# Designing a minibinder for nucleoside 2-deoxyribosyltransferase

The target is a bacterial nucleoside 2-deoxyribosyltransferase.

Target sequence: MSAKTTIFLSGGFKSDWQLKVINRYSEKFDFFNPRNHEIKEPHLYASWDIHYVRKCDILFAYMESTNPSGFGLMFELGMAYALNKTIILVDEKSHEDPVFAKYFKIAHQPSSNVFSNLEEAFLFLDKFV

Starting binder: RRRPLTAAQLRALLRSFKEAARNGFREYAKLMLAFAMGLLAAARNEDSSPEIRRLRRRFGEDFLDIFDDDDDDDDDFDFLRDFFFR

Co-folded model of the target and the binder:
């Protein structure tokens, strides 16, 4: 019995994008979704993140155009990089904001695969068995 | 597998963040610091010396110094302050 590849969902909580990914791929992948735990205490949140980023196969990071910050995403990206995880970055916001694009390039450097929108990333995920 | 950061590498990283913040790249420094904090939090401490543990603590303190100007709009940094000082 083989376990499904597990994806950590990293990104903002302004949209329901996590549900979109989960609903599309629930038969192919398992997911760790930080939005589900409702932990408010920062050091407990960080402990949860470390545990599940360590357990995941892929960190899927989505910087959507309406995300006001990116702070949590970058925190989780640093964990994934230190742990040698496969990183998929969908950087939607950089196409709409050239100033943001300039400094968000830091997130591109550690990422294994960078896409401009969810649809491109989905074509990549479709290739996994 | 990447090796854990040494104390010297952590100091260089911290200096880099301080210089970026002081040179007017405040949003860049915030994102760099968040990335560095995640990297440090995930790094195994099984080989940690007392020096590395002190540096980890000072990293948080120096971050607060960089962004401890009179802007009280930085709610994003309350999480980081608690992470380092709890």
């Amino acid at each position: 019995m083989s376990a499904k590849t597990t994806i950590f969902l990293s990104g903002g909580f302004k949209s329901d994008w996590q549900l979109k990914v989960i609903n599309r791929y629930s038969e192919k992948f398992d997911f760790f979704n930080p939005r589900n735990h409702e932990i408010k205490e920062p050091h407990l949140y960080a402990s949860w993140d470390i545990h599940y980023v360590r357990k995941c196969d892929i960190l899927f990071a989505y910087m959507e155009s309406t995300n006001p910050s990116g702070f949590g995403l970058m925190f989780e990206l640093g964990m994934a990089y230190a742990l040698n995880k496969t990183i998929i970055l969908v950087d939607e916001k950089s196409h709409e904001d050239p100033v943001f694009a300039k400094y968000f390039k830091i997130a591109h450097q550690p990422s294994s695969n960078v896409f401009s929108n969810l649809e491109e990333a989905f074509l990549f995920l479709d290739k996994f068995v | 597998r990447r090796r854990p950061l040494t104390a010297a590498q952590l100091r260089a990283l911290l200096r880099s963040f301080k210089e970026a913040a002081r040179n007017g790249f405040r949003e860049y420094a915030k994102l760099m610091l968040a990335f560095a904090m995640g990297l440090l939090a995930a790094a195994r401490n099984e080989d940690s010396s007392p020096e590395i543990r002190r540096l980890r603590r000072r990293f948080g303190e120096d971050f607060l110094d960089i962004f401890d100007d009179d802007d009280d709009d930085d709610d994003d940094f309350d999480f980081l302050r608690d992470f380092f000082f709890r």

Every binding outcome here is computed from a predicted structure, and nothing is measured.

## Ala34Val

Problem: Which better describes the Ala34Val design: a stronger predicted binder than its parent, the starting sequence, or a weaker one?

Solution: Neither; it is predicted to bind equivalently, so the parent stays. In the binder's second helix, Ala34 rests against target Phe71. Valine also reaches target Met74 and Phe75, but this extra hydrophobic contact brings no clear benefit.

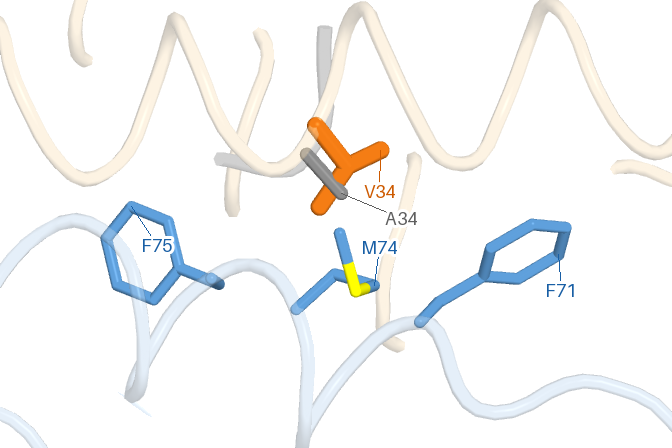
Ala34Val beside target Phe71, Met74 and Phe75, with the old side chain gray, the new one orange and target residues blue. Here and below, any dashes link polar atoms that lie close in one sampled model; only those that persist from model to model count as bonds in the text.

## Asp82Pro

Problem: With Asp82Pro, would the binder lose grip on the target?

Solution: No, its modelled grip stays about the same, and the parent is kept. The loop aspartate has no consistent target partner; proline meets target His43 to little effect.

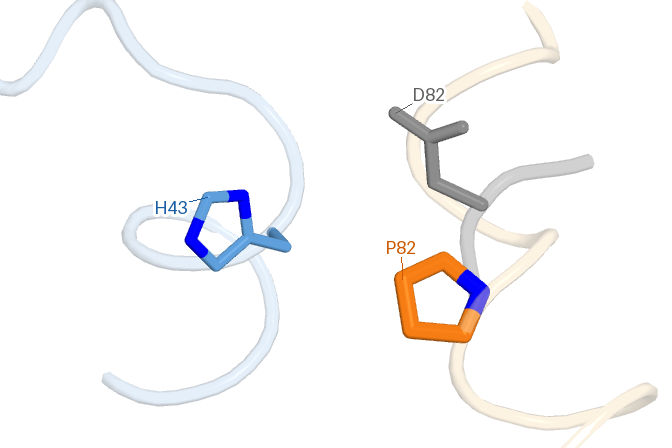
Asp82Pro near target His43, with the old binder laid onto the new pose.

## Tyr28Trp and Ala42Arg

Problem: Assume Tyr28Trp and Ala42Arg are introduced. Is binding predicted to drop?

Solution: Yes, it is predicted to drop, so neither change is kept. In the parent's second helix, Tyr28 contacts target Tyr103, and Ala42 contacts target Met79 and Leu83. The new design cannot be placed reliably. A long, charged arginine may suit that hydrophobic patch poorly, but the bulkier tryptophan could also be responsible.

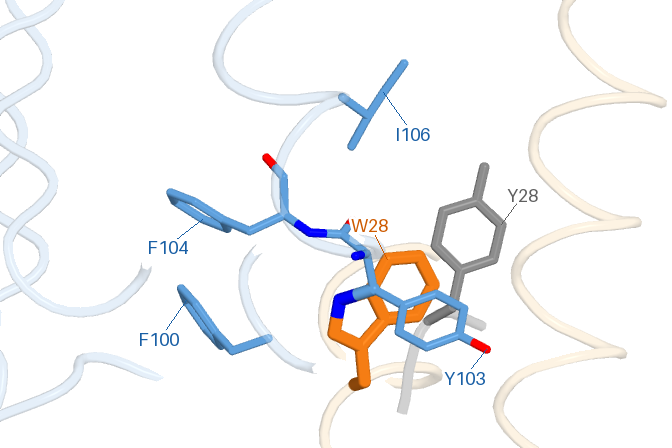
Tyr28Trp among target Phe100, Tyr103, Phe104 and Ile106.

## Tyr28Gly and Phe35Tyr

Problem: Tyr28Gly with Phe35Tyr would impair recognition of the target. True?

Solution: Not true; predicted recognition improves, and this design becomes the parent. Gly28 only grazes target Tyr103. Along the same helix, Tyr35 keeps phenylalanine's contacts with target Met74, Leu77 and Gly78, trades Pro110 for Ile106, and hydrogen-bonds to Gln109. A ring with a polar tip plausibly suits this site, though neither change is tested alone.

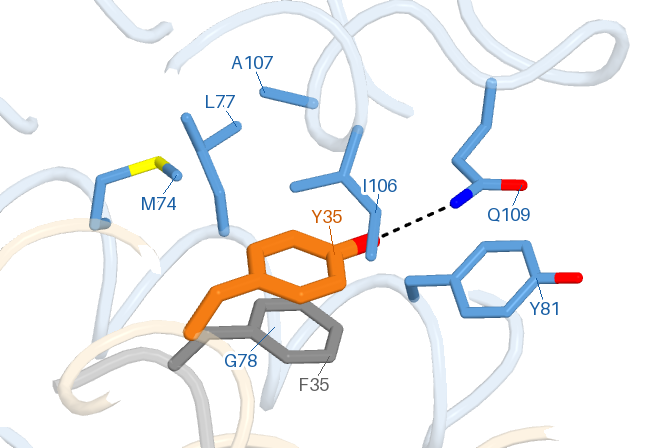
Phe35Tyr with surrounding target residues, including Met74, Leu77, Ile106 and Gln109.

## Lys30Pro

Problem: Does Lys30Pro hurt binding?

Solution: Yes, it hurts predicted binding badly and is discarded. Binder Lys30 lies against target Phe71, whereas the proline design has no dependable pose. Proline lacks a backbone hydrogen-bond donor and probably disrupts the second helix.

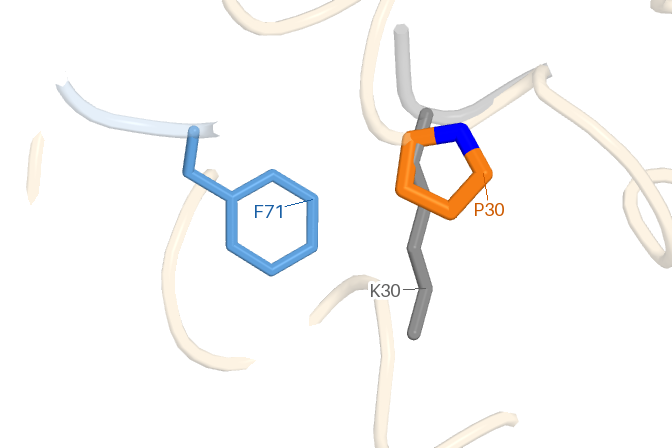
Lys30Pro beside target Phe71.

## Phe25Arg

Problem: With Phe25Arg, would you call the result a stronger or weaker binder?

Solution: Neither; it is predicted to be comparable, and the parent stays. The loop's Phe25 touches target Val99 and Tyr103, while arginine finds no lasting partner. Binder Glu19 also loses its salt bridge to target Lys102. The contacts do not explain why these losses cost so little.

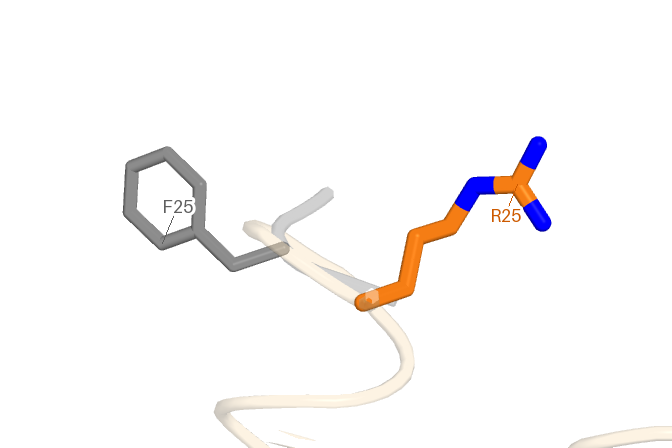
Phe25Arg, with the old binder laid onto the new pose and no target residue close enough to draw.

## Phe25Ile and Leu39Pro

Problem: Which better describes the design with Phe25Ile and Leu39Pro: stronger than the parent, or weaker?

Solution: Far weaker in prediction, so both changes are dropped. The parent's Phe25 meets target Val99 and Tyr103, and its Leu39 covers target Gly78; the new design's placement is uncertain. Since position 25 tolerates arginine, proline breaking the second helix is the likelier cause, though unproven.

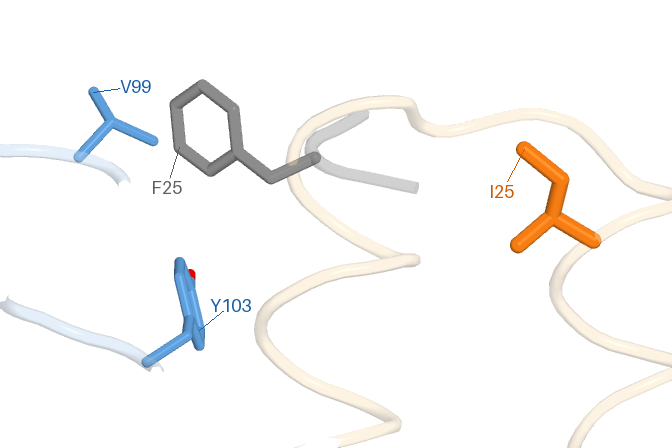
Phe25Ile near target Val99 and Tyr103, with the variant laid onto the parent's pose.

## Gly38Ala

Problem: If Gly38Ala is made, does the binder lose grip?

Solution: Yes, its predicted grip loosens sharply, so glycine stays. Gly38, in the second helix, skims target Phe75, Gly78 and Met79. With alanine, no convincing pose emerges. The helices apparently approach too closely to admit even a methyl group.

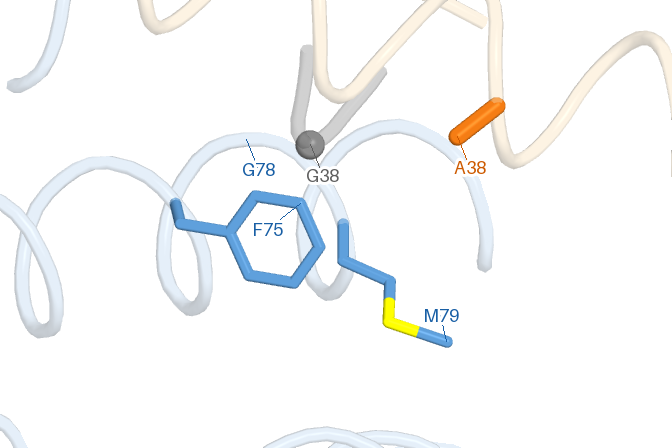
Gly38Ala against target Phe75, Gly78 and Met79, with the variant laid onto the parent's pose.

## Arg2Pro

Problem: Assume Arg2Pro is introduced. Is binding predicted to drop?

Solution: No, it is predicted to rise, giving a new parent. Arg2, in the binder's opening loop, leans on target Leu83. Proline only brushes target Ala82 and Leu83, but binder Arg1 gains a backbone hydrogen bond to target Asn84. Proline's rigidity may hold the loop in a useful shape.

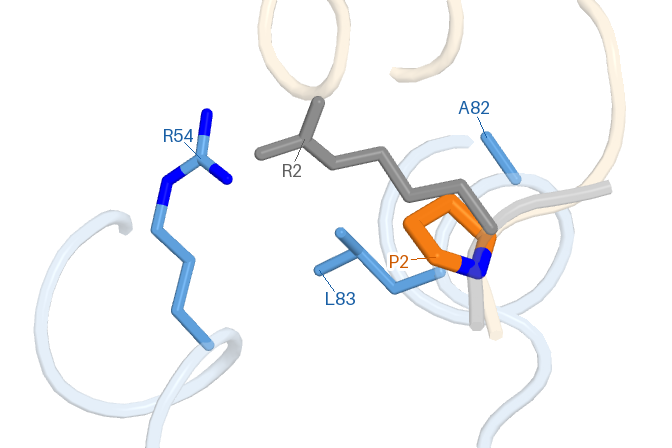
Arg2Pro near target Arg54, Ala82 and Leu83.

## Arg1Gly and Phe25Glu

Problem: Arg1Gly with Phe25Glu would impair recognition. True?

Solution: Not true; computed recognition improves, and both changes carry forward. Gly1 preserves the backbone bond to target Asn84. Glu25 retains contact with target Val99 and Tyr103, adding a salt bridge to Lys102 and a hydrogen bond to Tyr103. These polar links may explain the gain, although Arg1Gly could contribute.

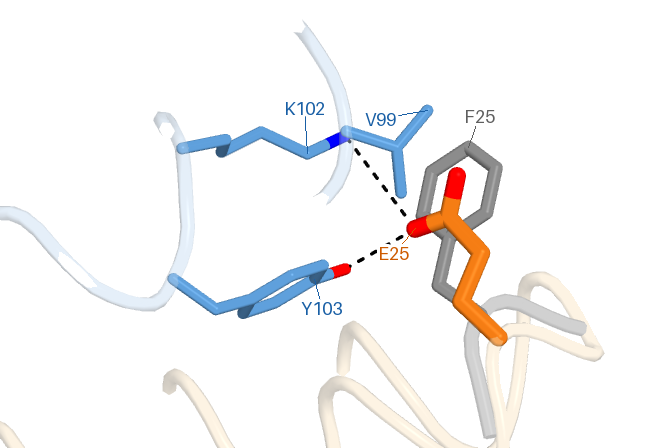
Phe25Glu with target Val99, Lys102 and Tyr103.

## Arg3Met and Leu39Ser

Problem: Do Arg3Met and Leu39Ser hurt binding?

Solution: Yes, predicted binding suffers, and the parent stays. Binder Arg3 lies along target Tyr81, Ala82 and Asn84, hydrogen-bonding to these and Ser111. Methionine keeps only the backbone bond to Ala82. Meanwhile, the small, polar Ser39 scarcely reaches target Gly78, which leucine covers. Either loss could matter.

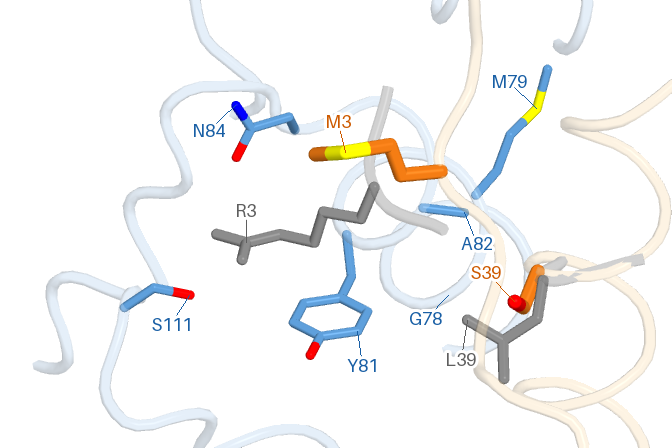
Arg3Met and Leu39Ser with target Gly78, Met79, Tyr81, Ala82, Asn84 and Ser111.

## Pro2Glu and Leu39Val

Problem: With Pro2Glu and Leu39Val, would you expect a stronger or weaker binder?

Solution: Weaker, by prediction, so neither is kept. Val39 still contacts target Gly78 and adds Ala82. Glu2, like proline, hardly touches the target, but hydrogen bonds from binder Gly1 to target Asn84 and binder Arg3 to target Tyr81 disappear. A looser opening loop is one possible cause; valine's lower helix preference is another.

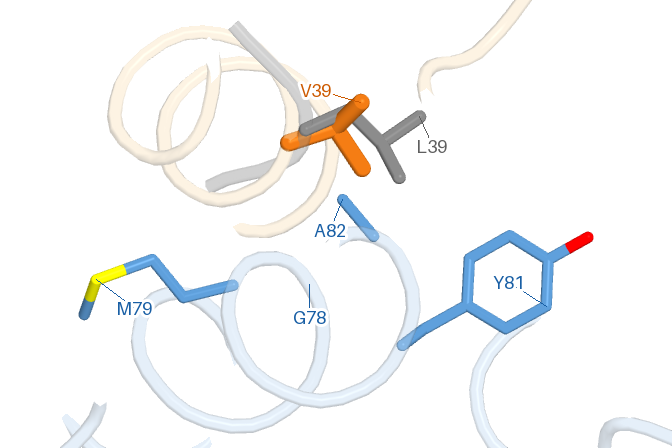
Leu39Val beside target Gly78, Met79, Tyr81 and Ala82.

## Glu25Met and Lys30Glu

Problem: Which better describes the design with Glu25Met and Lys30Glu: a stronger binder or a weaker one?

Solution: A much weaker one in the model, and it is set aside. Met25 still touches target Tyr103 but loses the hydrogen bond to it, the Lys102 salt bridge and the Val99 contact. Binder position 30 grazes target Phe71 either way, yet its charge reversal may also matter.

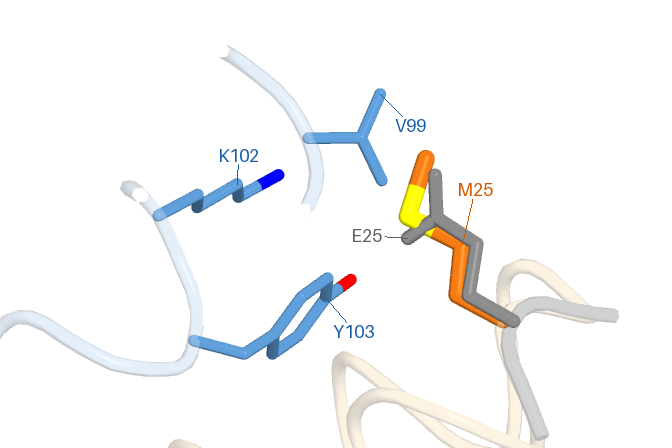
Glu25Met with target Val99, Lys102 and Tyr103.

## Leu80Ser

Problem: Would the Leu80Ser design lose grip on the target?

Solution: No, its modelled grip tightens, and it becomes the parent. In the binder's tail, Leu80 contacts target Phe71, whereas serine sits against target Pro42. Binder Leu31 now meets Phe71. The smaller, polar residue may let the tail settle differently, though the contacts offer no clear explanation.

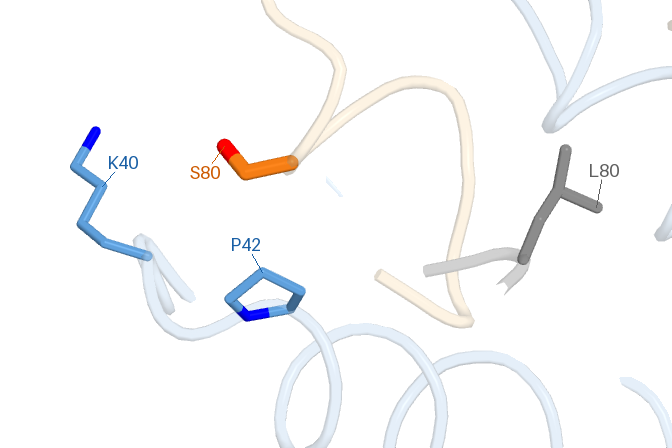
Leu80Ser near target Lys40 and Pro42, with the old binder laid onto the new pose.

## Glu25Gln and Met32Phe

Problem: Assume Glu25Gln and Met32Phe are introduced. Is binding predicted to drop?

Solution: Yes, it is predicted to drop, and the parent stays. Neutral Gln25 loses the salt bridge to target Lys102 and the hydrogen bond to Tyr103. In the second helix, Phe32 adds target Ile106 to methionine's Tyr103 contact, while binder Tyr35 loses its bond to target Gln109. Extra packing seemingly cannot replace the polar links.

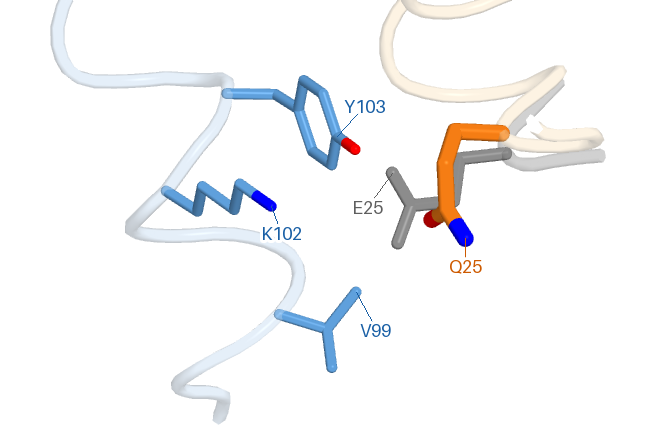
Glu25Gln with target Val99, Lys102 and Tyr103.

## Met37Ala and Asp76Glu

Problem: Met37Ala with Asp76Glu would impair recognition. True?

Solution: True, predicted recognition is impaired, so neither is kept. Binder position 37, in the second helix, touches target Phe75 before and after; loop position 76 has no stable partner in either design. Alanine offers the ring less hydrophobic surface, a plausible but unisolated cause.

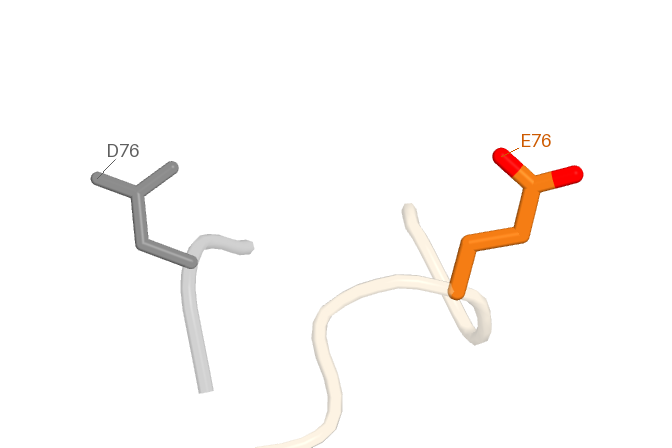
Asp76Glu, with the old binder laid onto the new pose and no target residue close enough to draw.

## What the target wants

The best design carries Arg1Gly, Arg2Pro, Phe25Glu, Tyr28Gly, Phe35Tyr and Leu80Ser. It is predicted to bind far better than the start, with a confidently modelled interface.

Final binder: GPRPLTAAQLRALLRSFKEAARNGEREGAKLMLAYAMGLLAAARNEDSSPEIRRLRRRFGEDFLDIFDDDDDDDDDFDFSRDFFFR

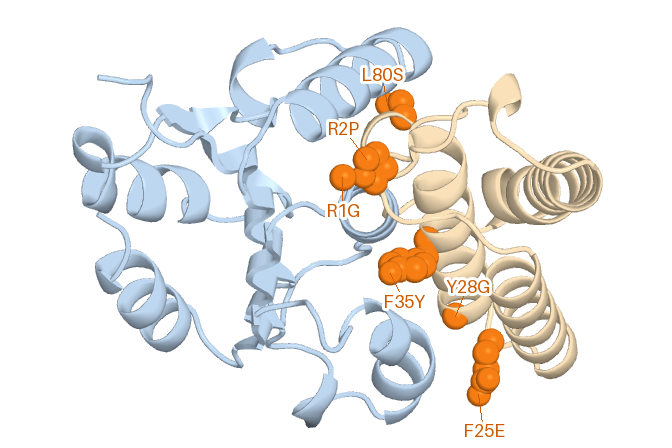
The final complex, with the target pale blue, the binder pale orange and changed side chains as orange spheres.

The predictions favor a largely hydrophobic binder helix, with Leu31, Ala34, Met37, Leu39 and Ala42 facing the target helix from Phe71 to Leu83. They favor glycine at binder position 38, where space appears tight, and at 35 a tyrosine that both packs and hydrogen-bonds to target Gln109.

Around this core, the favored designs have an acidic Glu25 facing target Lys102 and Tyr103, a rigid Pro2, a hydrogen-bonding Arg3 near target Asn84, and a small, polar Ser80.

The predictions argue against proline within the second helix and added bulk at 38. Less certainly, because those changes come in pairs, they also discourage arginine at 42, smaller side chains at 37 or 39, and giving up the polar links at 3 and 25.